User: A proline in a surface loop, with a leucine right beside it, marks this site on EstA, a Sphingobacterium triacylglycerol esterase/lipase. The binder is a nanobody, numbered sequentially along its chain.

Target: MLKYPLILIHGTGAKDNTLFWGRIPKLLKELGINVFYGYTDAWGSIEDNAKLLQLRIEDIIHNTGAEKINLIAHSKGGIDARFLISTLQYGQKIASLTTISTPHHGTLIADYFLNNRTFQSSLAKRILPVLVKIFGDNNPNIYNVINELSINYMESFNQNNLNDPLVYYNSYASAMASKKDDFLYSWAYQYLIKNAGENDGLVPVKSAVWGDKFQLFTDSSRGISHGEITDIKRRKIGAFDIPEIYRKITHDLSKNGF

Starting binder: QVQLQESGGGLVQAGGSLRLSCAASGYSVSNLIVGWYRQAPGKEREFVAAIYTDGSTSYADSVKGRFTISRDNAKNTVYLQMNSLKPEDTAVYYCAARDVKRPGSSYWGQGTQVTVSS

How does the binder sit on that loop?

Model: All the structures and binding outcomes here come from computation, and none from measurement. The target's P165 lies against the binder's I33, F47 and A50, and its L166 against Y37, A96, R98 and W108. The binder's CDR3 also reaches the target's Y168, D212, N256 and F258. Each trial is compared with the current lead, initially this starting design.

User: What does R to Y at position 98, in CDR3, do?

Model: R98 forms a salt bridge with the target's D212, hydrogen-bonds to the backbone of P165 and touches L166 and Y168. The mutation is predicted to diminish binding sharply, and the variant has no reliable placement on the target. Tyrosine lacks the positive charge and probably cannot reproduce arginine's polar contacts.

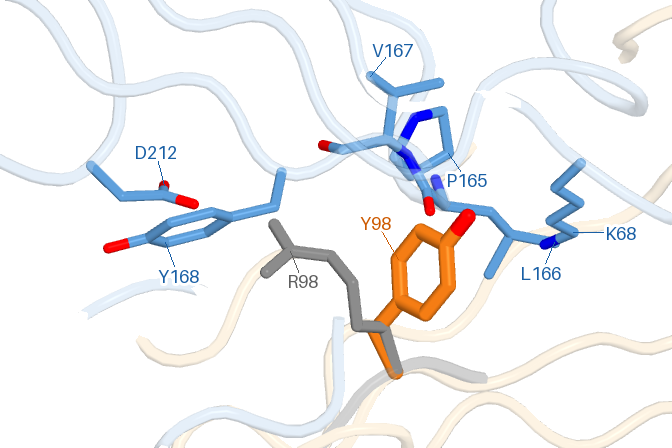
R to Y at position 98, overlaid on the earlier pose near P165, L166 and D212, with the old side chain gray, the new one orange and target residues blue. These views use one predicted model apiece and draw its polar contacts as dashes; a bond that most other predictions lack is treated as absent in the text.

User: And A to L at position 50, in CDR2?

Model: The methyl group of A50 rests on the target's P165. Leucine brings a large predicted loss, with no dependable binding arrangement. It is hydrophobic enough to suit a proline ring, so the likely problem is lack of room.

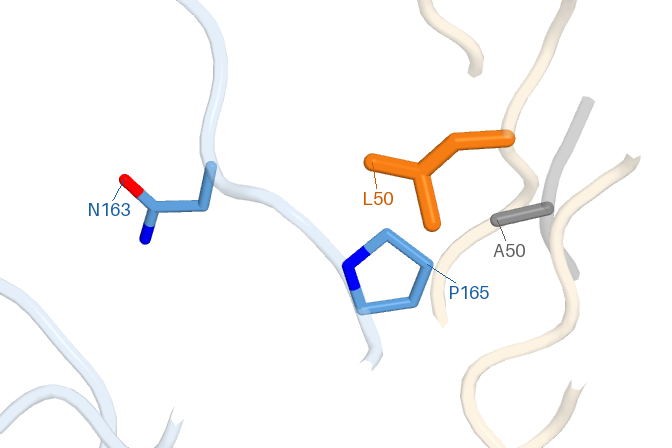
A to L at position 50, with the target's N163 and P165.

User: What about A to W at position 50?

Model: This replaces the same contact with the target's P165, and it too is predicted to diminish binding greatly. The docking is again uncertain. Aromatic rings often stack well on proline, but both substitutions suggest a space that only fits something small.

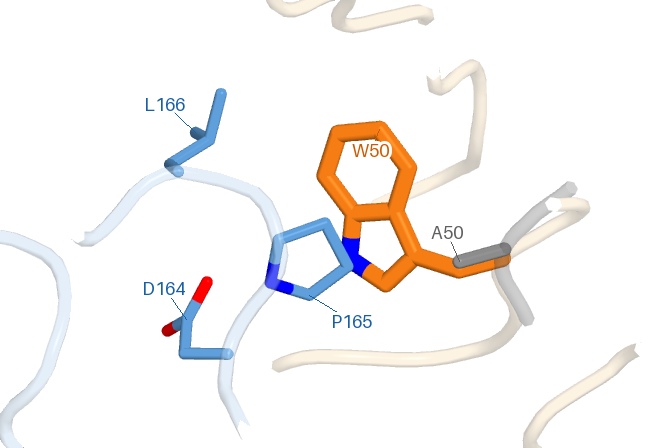
A to W at position 50, with the target's D164, P165 and L166.

User: How does G to A at position 104, in CDR3, fare?

Model: G104 makes a backbone-to-backbone hydrogen bond with the target's N256. Alanine gives a predicted gain and enters the current lead. It keeps that bond and adds contact with the target's G257 and F258, so the methyl group probably fills an empty space. Elsewhere, the binder's R45 gains a hydrogen bond to Q92, and the backbone of its F47 gains one to Q89.

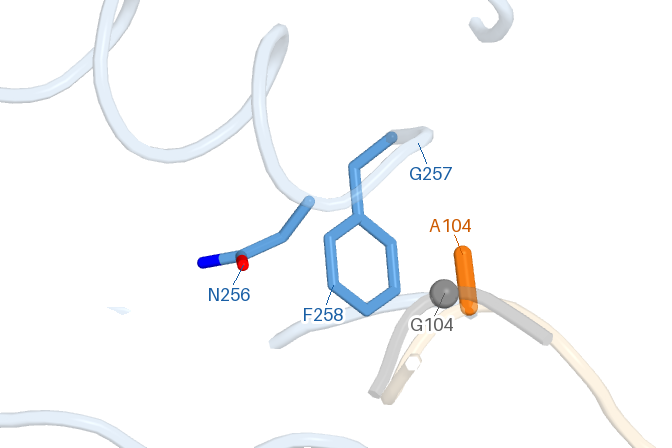
G to A at position 104, with the target's N256, G257 and F258.

User: Next door, what happens with P to Y at position 103?

Model: P103 nestles against the target's Y168, N256 and F258. The result is a large predicted loss, and the variant cannot be placed with confidence. Tyrosine may be too bulky here, and it gives up the backbone constraint with which proline probably shapes CDR3.

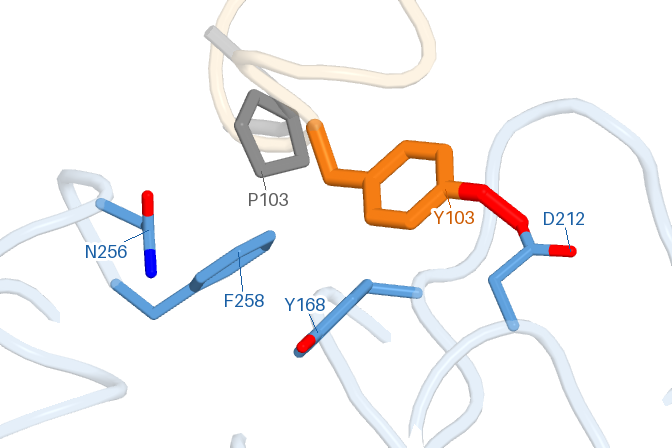
P to Y at position 103, with the target's Y168, D212, N256 and F258.

User: What does R to Y at position 98 do with A104 in place?

Model: R98 now hydrogen-bonds to the backbones of the target's P165 and V167, touches L166 and pairs with D212. Tyrosine is once more predicted to diminish binding severely, leaving no trustworthy model of the complex. A104 apparently cannot make up for those polar contacts.

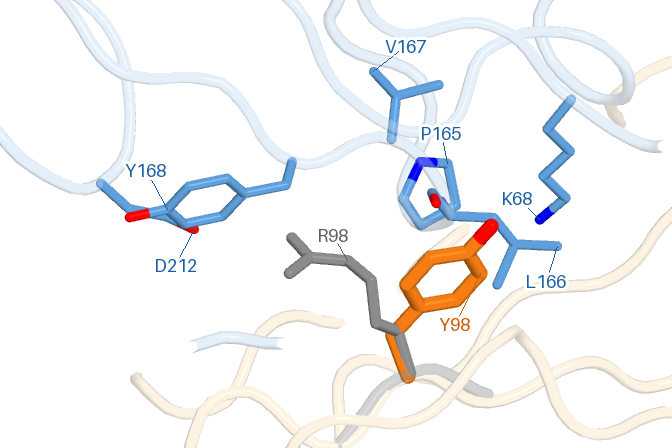
R to Y at position 98, overlaid on the earlier pose near the target's P165, V167 and D212.

User: And A to L at position 96, at the base of CDR3?

Model: A96 touches the target's L166. The mutation produces a predicted loss. L96 reaches both P165 and L166, but the binder's Y37 loses the contact it has with P165 in the current lead. The larger side chain seems to crowd a neighbor out.

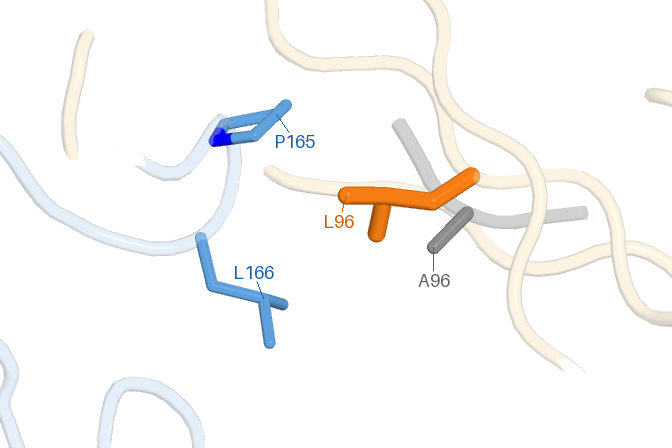
A to L at position 96, with the target's P165 and L166.

User: What about Y to W at position 59, in CDR2?

Model: Y59 only grazes the target's L162. Predicted binding is essentially unchanged, so the current lead keeps tyrosine. W59 is just as marginal a contact, probably too far out for ring size to matter.

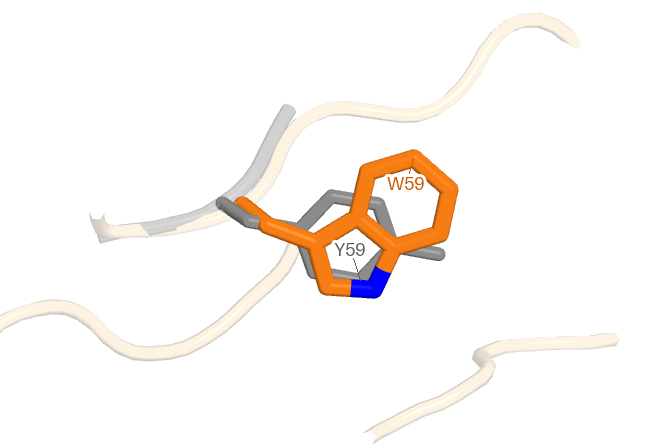
Y to W at position 59, with no target residue near enough to be drawn.

User: How about S to T at position 106, in CDR3?

Model: S106 lightly brushes the target's K68 and L166. Threonine is predicted to boost binding and is carried forward. T106 sits firmly against L166, suggesting that its extra methyl group closes a small gap beside the leucine.

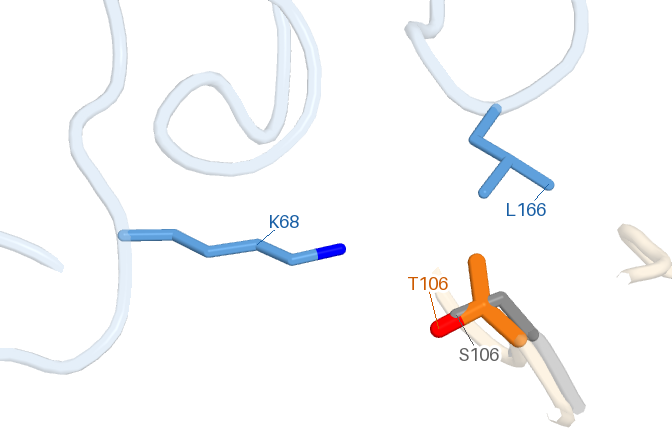
S to T at position 106, with the target's K68 and L166.

User: And Y to W at position 52, in CDR2?

Model: Y52 makes only faint contact with the target's N163, D164 and P165. Tryptophan yields a predicted gain, joining A104 and T106 in the current lead. W52 lies against N163 and P165, its broader ring apparently covering surface that tyrosine hardly reaches.

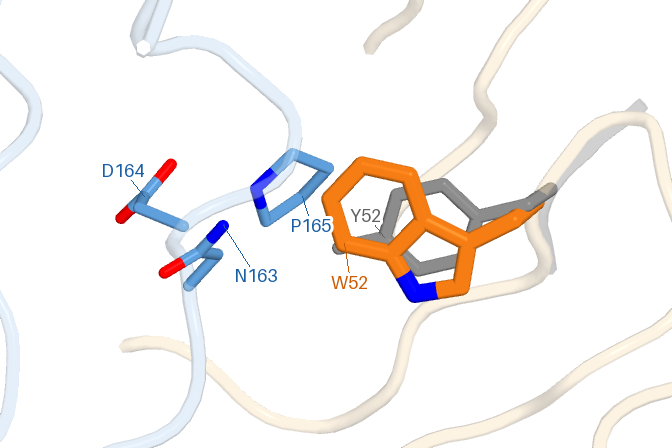
Y to W at position 52, with the target's N163, D164 and P165.

User: What comes of P to V at position 103?

Model: The proline contacts the target's Y168, N256 and F258. Valine is predicted to diminish binding heavily. It touches the same residues, but the binder's A104 loses its backbone hydrogen bond with N256, and Y37 loses contact with P165. Since valine is close to proline in size, this result and the tyrosine one point to proline's control of loop shape.

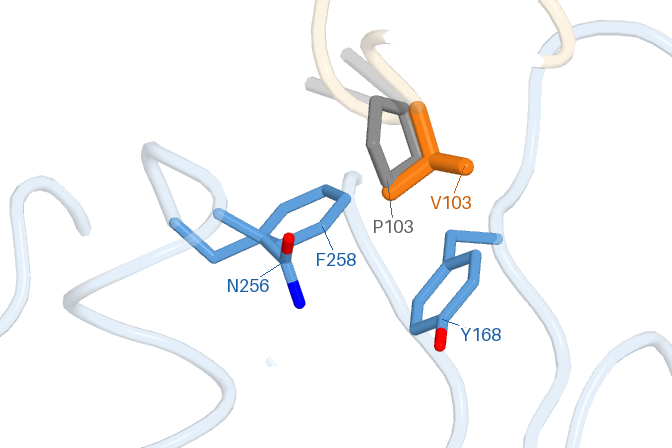
P to V at position 103, with the target's Y168, N256 and F258.

User: And A to I at position 104?

Model: A104 bonds to the backbone of the target's N256 and touches G257 and F258. A large predicted loss follows. I104 contacts all of these, but the hydrogen bond is gone. There seems to be room for a methyl group, while a branched side chain pushes the backbones out of alignment.

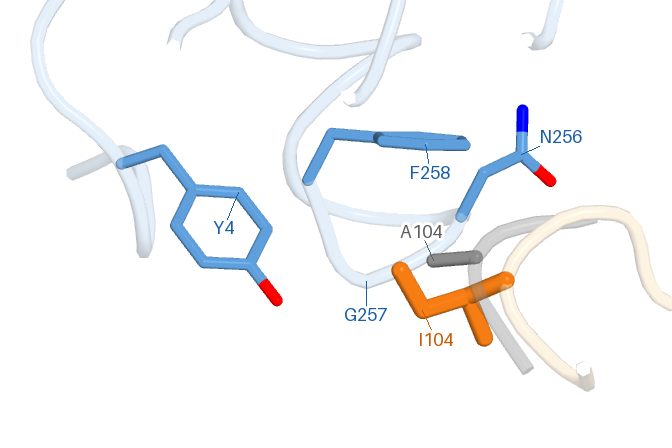
A to I at position 104, with the target's Y4, N256, G257 and F258.

User: What does S to D at position 58, in CDR2, do?

Model: S58 rests against the target's L162. Aspartate makes no appreciable difference to predicted binding, and serine stays. D58 keeps the same contact, and its charge finds no partner on the target, so it may simply face solvent.

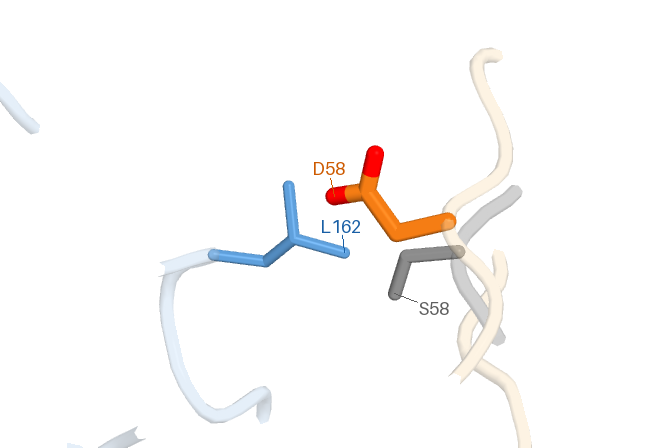
S to D at position 58, with the target's L162.

User: What about A to L at position 96, now that T106 and W52 are present?

Model: A96 still touches the target's L166. This time the predicted loss is large. L96 keeps that contact, but the binder shifts on the target and its R98 comes away from L166. Both leucine trials suggest that extra bulk here displaces neighbors.

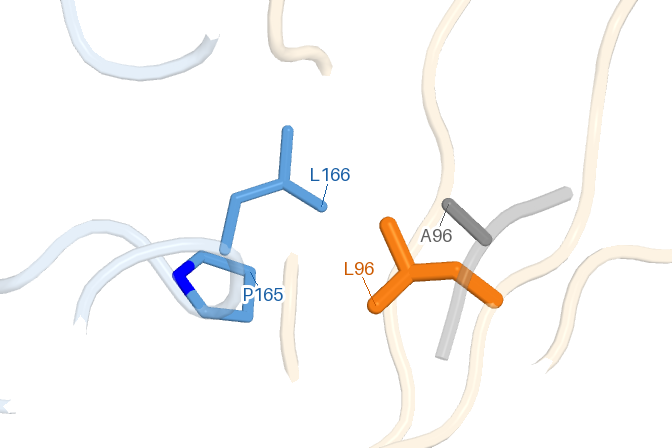
A to L at position 96, with the target's P165 and L166.

User: Which design is best overall?

Model: The current lead, combining G to A at position 104, S to T at position 106 and Y to W at position 52. It shows a large predicted gain over the start, with a confidently modelled interface.

Final binder: QVQLQESGGGLVQAGGSLRLSCAASGYSVSNLIVGWYRQAPGKEREFVAAIWTDGSTSYADSVKGRFTISRDNAKNTVYLQMNSLKPEDTAVYYCAARDVKRPASTYWGQGTQVTVSS

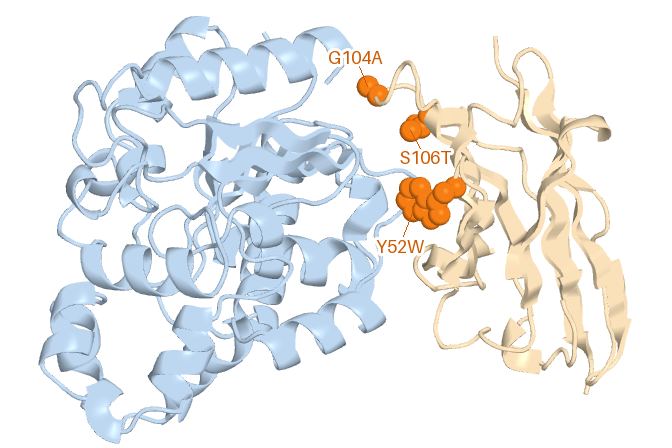
The final complex, with the target pale blue, the binder pale orange and the side chains that differ from the start as orange spheres.

User: So what does this target want from a binder?

Model: The predictions favor a close fit around the target's P165 and L166. The binder's I33, Y37, F47 and W108 line that patch, although no trial varies them. Within it, positions 50 and 96 do best as alanine. At its edge, the predictions favor tryptophan at 52 against N163 and P165, and threonine at 106 against L166.

In CDR3 they favor arginine at 98, pairing with the target's D212 and bonding to the backbone of P165 and V167. They also favor proline at 103 and alanine at 104, which fit against F258 while preserving the backbone bond to N256. Positions 58 and 59 tolerate the substitutions tried without benefiting.

The predictions argue against bulk at 50, 96 or 104 and against giving up R98 or P103. Added size pays where a contact is loose and within reach, provided the existing hydrogen bonds and neighboring contacts survive.